The target is a type 11 methyltransferase from Flavobacteriaceae, or possibly one domain of it. Its binding site runs along a helix carrying E13, A16, Q17, I20, T21, Q24 and A25, through a loop at P28 to F30, and down a neighbouring strand from M31 to D35, ending around L36.

Target sequence: MDVTIYKTNVNNEHVAQQVITQLQAIIPDFMINFDLEDCDNILRLSGNRMVSDLVIQCLTSNGFECSEIV

The binder is a 124-residue nanobody, numbered sequentially along its chain rather than by an antibody scheme.

Starting design: QVQLVESGGGLVQPGGSLRLSCAASGFSSSITMMAWFRQAPGKEREGVSWLALSLGITTYVDSVKDRFTISRHNANNTVYLQMNMLKPEDTAIYYCAASELIRRRGRYYYEYYWGQGTQVTVSS

Structure prediction before any mutation:
Amino acid sequence: MDVTIYKTNVNNEHVAQQVITQLQAIIPDFMINFDLEDCDNILRLSGNRMVSDLVIQCLTSNGFECSEIV
Amino acid sequence: QVQLVESGGGLVQPGGSLRLSCAASGFSSSITMMAWFRQAPGKEREGVSWLALSLGITTYVDSVKDRFTISRHNANNTVYLQMNMLKPEDTAIYYCAASELIRRRGRYYYEYYWGQGTQVTVSS
Repeated sequence: MDVTIYKTNVNNEHVAQQVITQLQAIIPDFMINFDLEDCDNILRLSGNRMVSDLVIQCLTSNGFECSEIV
Repeated sequence: QVQLVESGGGLVQPGGSLRLSCAASGFSSSITMMAWFRQAPGKEREGVSWLALSLGITTYVDSVKDRFTISRHNANNTVYLQMNMLKPEDTAIYYCAASELIRRRGRYYYEYYWGQGTQVTVSS
């Protein structure tokens, strides 16, 4: 199981809750952690398949930035 | 406190059908997902099907897609797994699960609650 980390500009708790709920519905097989106390508003996903395109599309379609940290 | 009790398991021949039920109690608005997991002998527990409660979206692993259906009856807090065209590979203990969204100081993550499981055996 691999951990993938994303930098985002989601800095509001209400928006973060909406985003994580939408992601859970799309990728329910992943463990999802969203940390807004980090200055990069870190989204962490743990799972067994490649989902970066889905995650980035989910955030950008809602008007937020999202980039995978390598 | 969330409590989940599974029922409906049993022995069935290949190609047969079973319907599993999960009676849920102690739910709060922070419970966002109901799911079915399974564990075959000597293997790790794996997810099978998920139901996002507020959105109504259902998801399945490829191996059960078009054969299994997860559903919920609004009147009685019961989640079902209809299993059709059963194969010997589906033999496992099936667990009902619920996920709770936890919020702590700007961190958001999920915790799972588990039932005790119901045995499904597919054998000729």

All structures and binding outcomes here come from computation, not experiment. Each trial makes one mutation in the reference, the best design so far, and is compared with it.

Trial 1. What follows from L to I at position 101? This CDR3 leucine rests against the target's Q17 and I20.

Prediction: Binding is about the same, so the reference stays. Isoleucine only grazes target Q17, I20 and T21, and the binder's Y110 trades hydrogen bonds to I20 and Q24 for contacts with F30 and M31. The interface appears to absorb the altered branching.

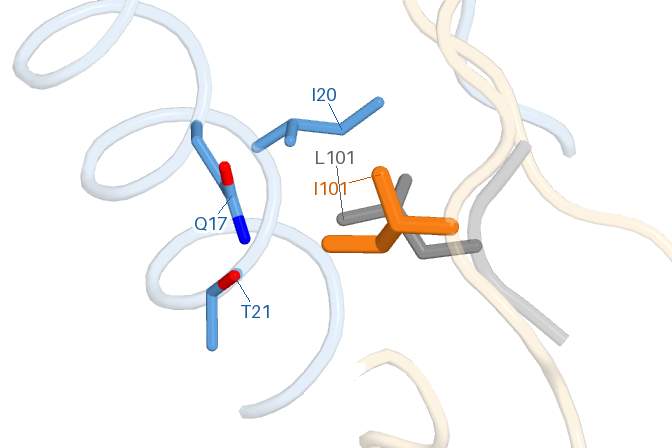
L to I at position 101 beside target Q17, I20 and T21, with the old side chain gray, the new one orange and the target's residues blue. These views use one predicted model apiece and draw its polar contacts as dashes; a bond that most other predictions lack is treated as absent in the text.

Trial 2. What does T to S at position 32 do? In CDR1, the threonine forms a hydrogen bond with target Q24.

Prediction: The variant binds about as tightly and is not adopted. Serine makes the same bond, suggesting that threonine's methyl group adds little.

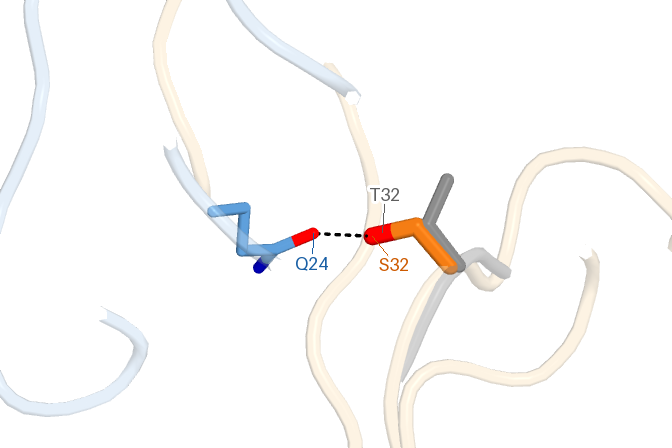
T to S at position 32, with target Q24.

Trial 3. How does W to L at position 50 fare? This CDR2 tryptophan lies against P28 and D29 in the target's loop.

Prediction: It binds far more weakly, with no reliable placement on the target. Aromatic rings stack well against proline, and leucine probably cannot replace that broad, flat surface.

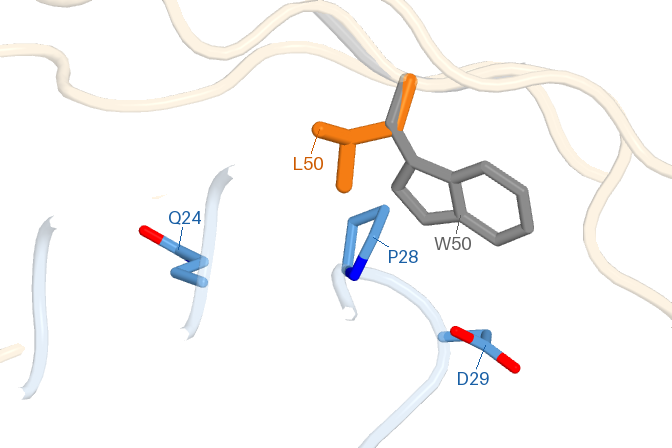
W to L at position 50, overlaid on the reference pose, with target Q24, P28 and D29.

Trial 4. What happens with Y to L at position 110? The CDR3 tyrosine contacts target I20, Q24 and I32, hydrogen bonding to Q24 and the backbone of I20.

Prediction: Affinity changes little, and tyrosine stays. Leucine still meets target Q24 and I32 and forms a backbone hydrogen bond with I32, which may offset the loss of the ring and hydroxyl.

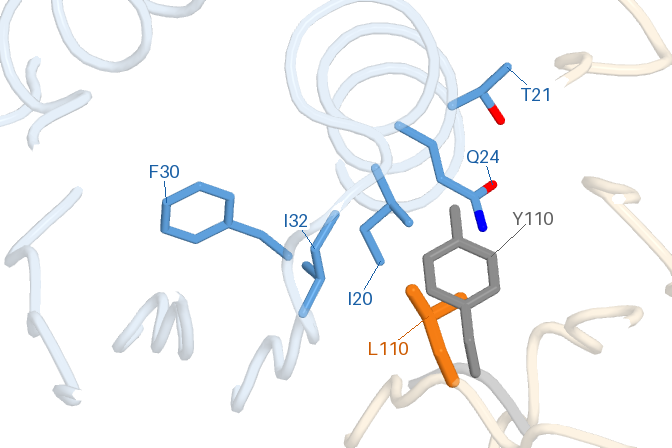
Y to L at position 110, with target I20, Q24 and I32.

Trial 5. What is the effect of A to V at position 52? This CDR2 alanine touches target A25, at the end of the helix.

Prediction: Binding is much weaker, and no dependable pose emerges. With no contacts to inspect, one can only guess that a nonpolar side chain branching so near the backbone fits badly here.

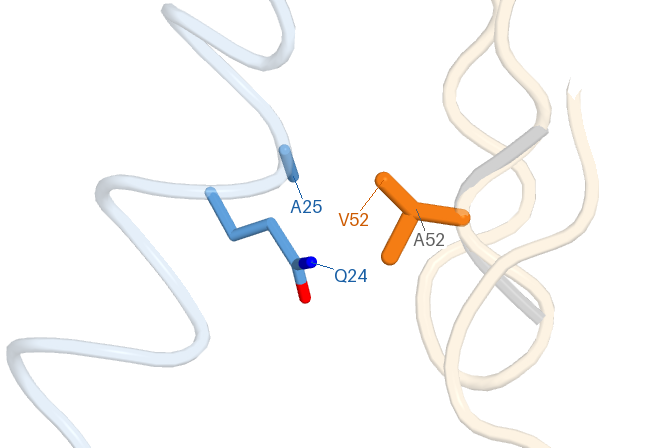
A to V at position 52, overlaid on the reference pose, with target Q24 and A25.

Trial 6. What about A to H at position 52, again replacing the alanine that touches target A25?

Prediction: This design binds far more tightly and becomes the reference. Histidine reaches target Q24 as well as A25. Its flat, polar ring plausibly suits a helix surface lined with an amide and backbone carbonyls.

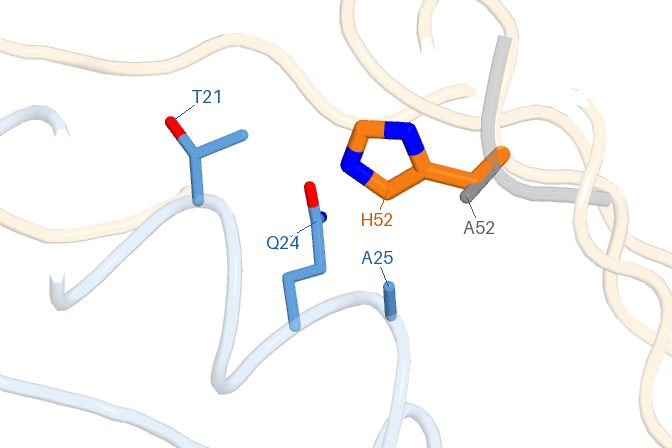
A to H at position 52, with target T21, Q24 and A25.

Trial 7. What comes of R to S at position 103? This CDR3 arginine formed a salt bridge with target E13 in the starting design, but has no stable contact in the reference.

Prediction: The variant binds more tightly, so S103 joins H52 in the reference. Serine only brushes target Q17, while the binder's Y108 gains contact with F34 and its L101 loses contact with Q17. Removing a long, unpartnered side chain may help the loop settle, though the contacts give no clear explanation.

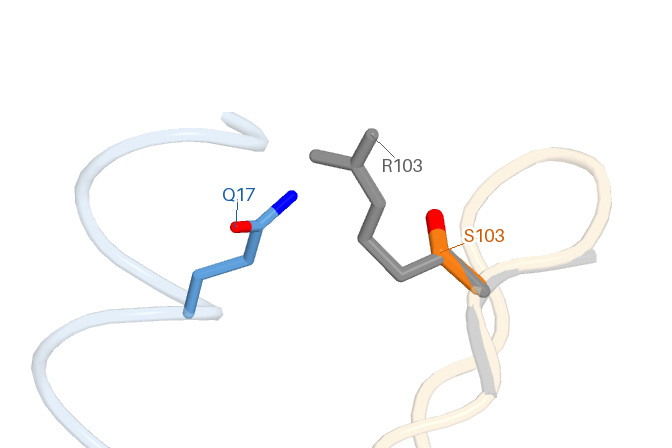
R to S at position 103, with target Q17.

Trial 8. How does H to N at position 52 compare? The histidine now lies against target Q24 and A25 and hydrogen bonds to Q24.

Prediction: Binding is essentially unchanged, and histidine stays. Asparagine contacts only target A25, and the binder's Y110 also loses its bond to Q24. A compact, planar, polar group may therefore matter more at position 52 than any particular hydrogen bond.

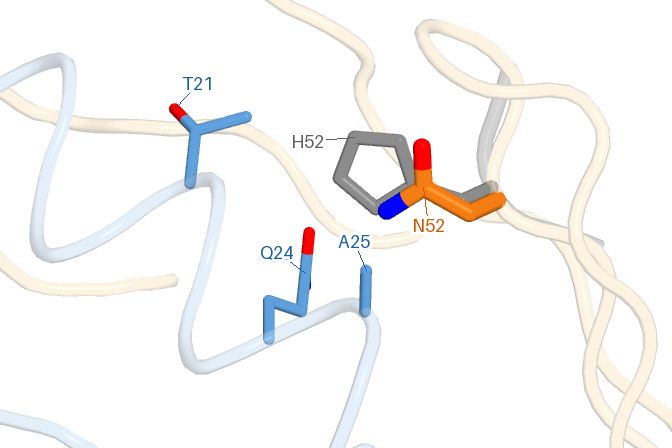
H to N at position 52, with target T21, Q24 and A25.

Trial 9. What does Y to W at position 110 do? The tyrosine sits against target I20, Q24 and I32, with hydrogen bonds to Q24 and the I20 backbone.

Prediction: The mutant binds much more weakly. Tryptophan touches the same residues without those bonds, and the binder's H52 loses its bond to Q24. Since leucine was tolerated without a hydroxyl, excess bulk is the likelier cause.

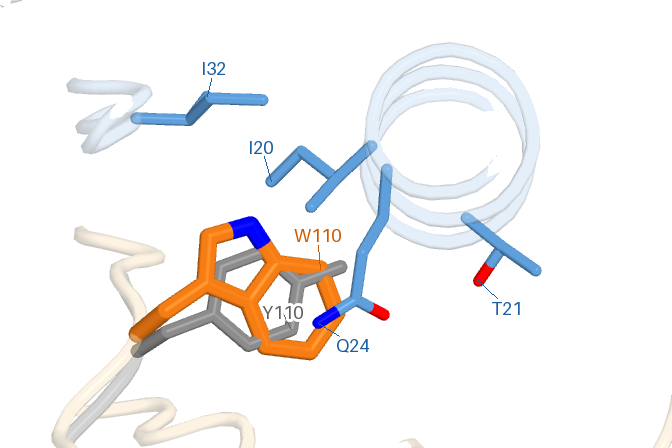
Y to W at position 110, with target I20, Q24 and I32.

Trial 10. What follows from W to A at position 50, where tryptophan covers target P28 and D29?

Prediction: Binding is far weaker, and the variant finds no convincing position on the target. Together with the leucine result, this suggests that the large ring anchors the binder to the target's loop.

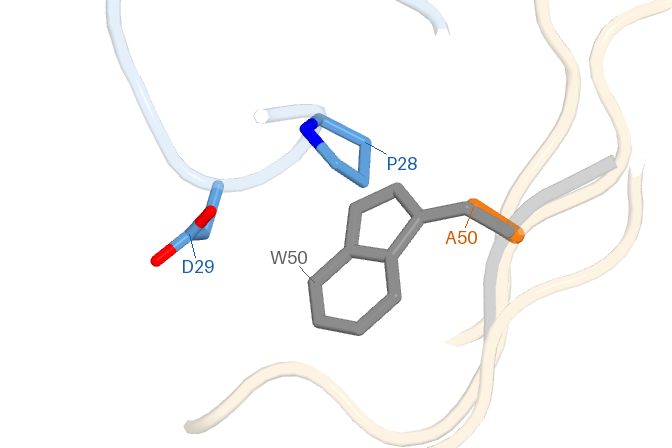
W to A at position 50, overlaid on the reference pose, with target P28 and D29.

Trial 11. How does Y to V at position 108 fare? This CDR3 tyrosine contacts target E13, A16, Q17, F34 and L36, hydrogen bonds to E13, and pairs its backbone with F34.

Prediction: It binds far more tightly, giving a new reference with H52, S103 and V108. Valine keeps the backbone pairing and nestles against target E13, A16, Q17 and I20. The binder's L101 regains contact with Q17, and its S103 touches E13 and bonds to Q17, although its H52, S99 and Y110 each lose a hydrogen bond. Valine favors strand conformations, and its small size probably lets CDR3 sit more snugly against the helix.

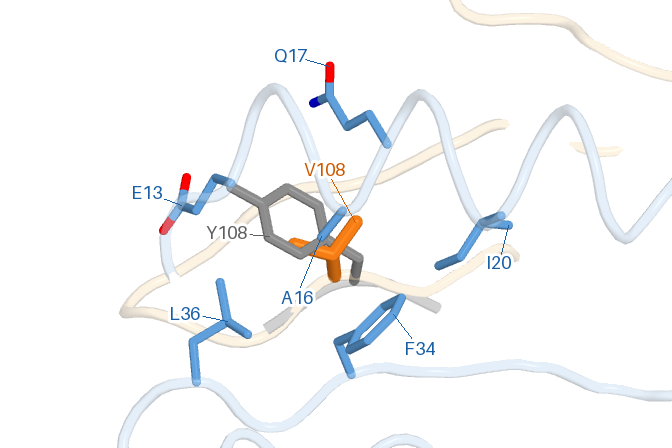
Y to V at position 108, with target E13, A16, Q17, I20 and F34.

Trial 12. What happens with Y to V at position 110? The tyrosine now contacts target I20, Q24, M31 and I32 and bonds to the backbone of F30.

Prediction: The two designs bind about equally, so tyrosine stays. Valine gives up those side-chain contacts but, like leucine, makes a backbone hydrogen bond with target I32. Strand pairing may again compensate.

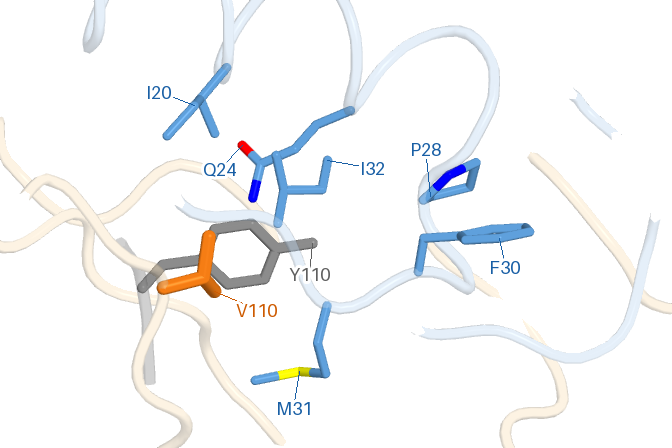
Y to V at position 110, with target I20, Q24, F30, M31 and I32.

Trial 13. What does L to I at position 101 do now that the binder carries V108? The leucine rests on target Q17 and I20.

Prediction: There is again no appreciable change in binding, and leucine is retained. Isoleucine covers the same residues, so either hydrophobic shape seems adequate.

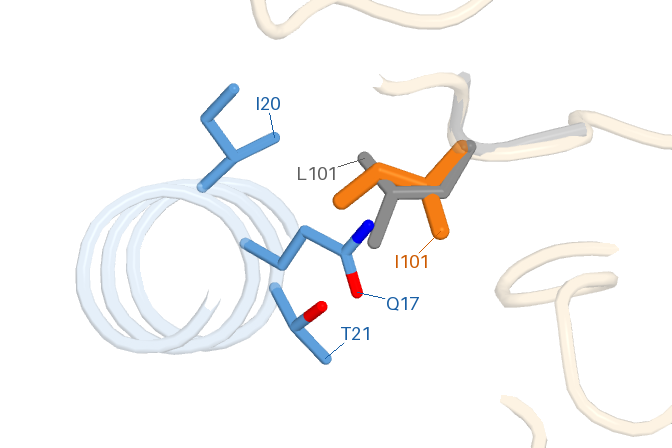
L to I at position 101, with target Q17, I20 and T21.

Trial 14. What is the effect of R to Q at position 104? This CDR3 arginine only skims target E13.

Prediction: Affinity stays about level, and the reference is unchanged. Glutamine is equally peripheral. The binder's R107 loses its salt bridge with target D35, suggesting that neither this bridge nor the charge at position 104 is decisive.

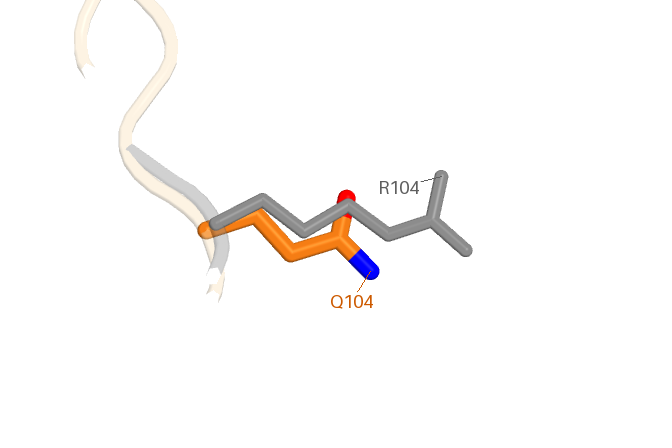
R to Q at position 104, with no target residue near enough to be drawn.

Trial 15. How does H to M at position 52 compare? The histidine lies against target Q24 and A25 and now bonds to the backbone of T21.

Prediction: Binding is far weaker. Methionine keeps the Q24 and A25 contacts but not the hydrogen bond. Among other shifts, the binder's M33 leaves target P28 and its Y110 loses the bond to F30. Valine also fared poorly while asparagine matched histidine, so this spot seems to disfavor nonpolar side chains larger than alanine.

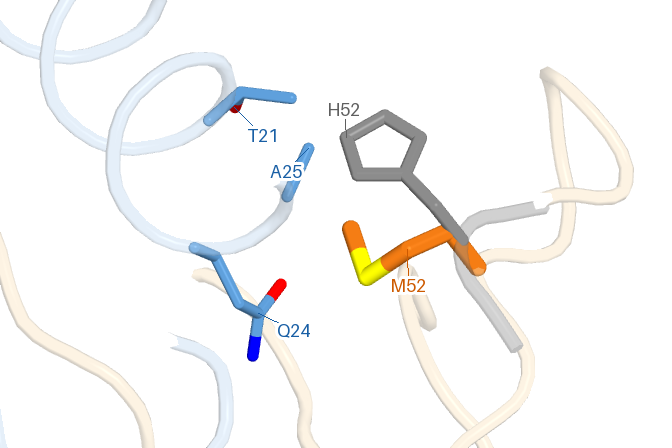
H to M at position 52, with target T21, Q24 and A25.

Trial 16. What comes of L to T at position 55? This CDR2 leucine makes only glancing contact with target A25.

Prediction: The variant binds more weakly and is set aside. Threonine touches A25 just as lightly. Farther off, the binder's R107 loses its salt bridge while its S99 and S103 gain hydrogen bonds. These contacts do not explain the drop, which might reflect a change in CDR2's shape.

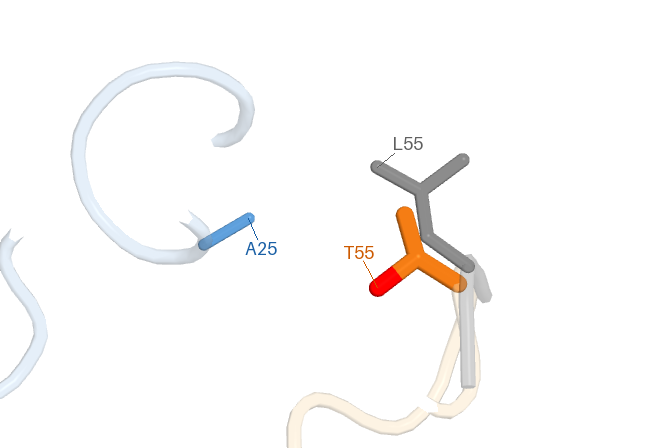
L to T at position 55, with target A25.

Trial 17. What does T to S at position 32 do in the current reference, where threonine still bonds to target Q24?

Prediction: Binding is much the same, and threonine stays. Serine again preserves the bond, so the hydroxyl appears sufficient.

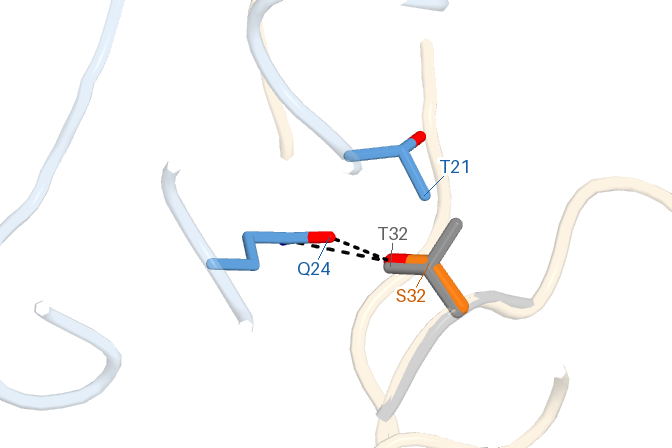
T to S at position 32, with target T21 and Q24.

The best design overall is the one from trial 11, combining A to H at position 52, R to S at position 103 and Y to V at position 108. It is predicted to bind far more tightly than the starting design, with a confidently modelled interface.

Final design: QVQLVESGGGLVQPGGSLRLSCAASGFSSSITMMAWFRQAPGKEREGVSWLHLSLGITTYVDSVKDRFTISRHNANNTVYLQMNMLKPEDTAIYYCAASELISRRGRVYYEYYWGQGTQVTVSS

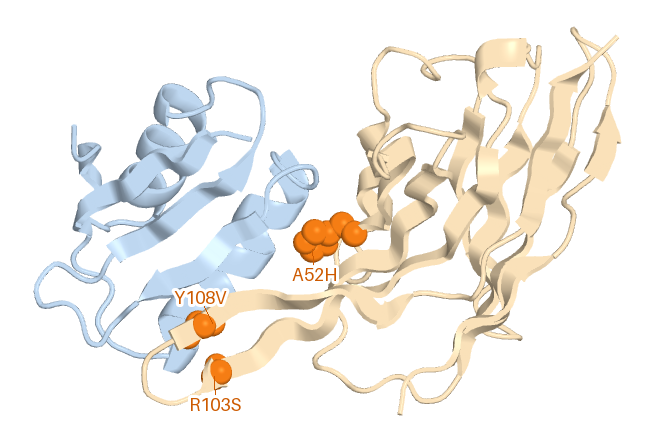
The whole final complex, with the target pale blue, the binder pale orange and the side chains that differ from the start as orange spheres.

For this target, the predictions favor a binder that grips the loop and helix end with CDR2 while laying CDR3 along the strand. They favor tryptophan at binder position 50 over target P28 and D29, and histidine or asparagine at 52 beside A25. At 108 they prefer compact valine to tyrosine, facing target A16 and I20 with its backbone paired to F34. Serine is preferred to arginine at 103.

There is more freedom elsewhere in the binder: threonine or serine at 32 to bond with target Q24, leucine or isoleucine at 101, arginine or glutamine at 104, and tyrosine, leucine or valine at 110. The predictions argue against leucine or alanine at 50, valine or methionine at 52, tryptophan at 110 and, less strongly, threonine at 55.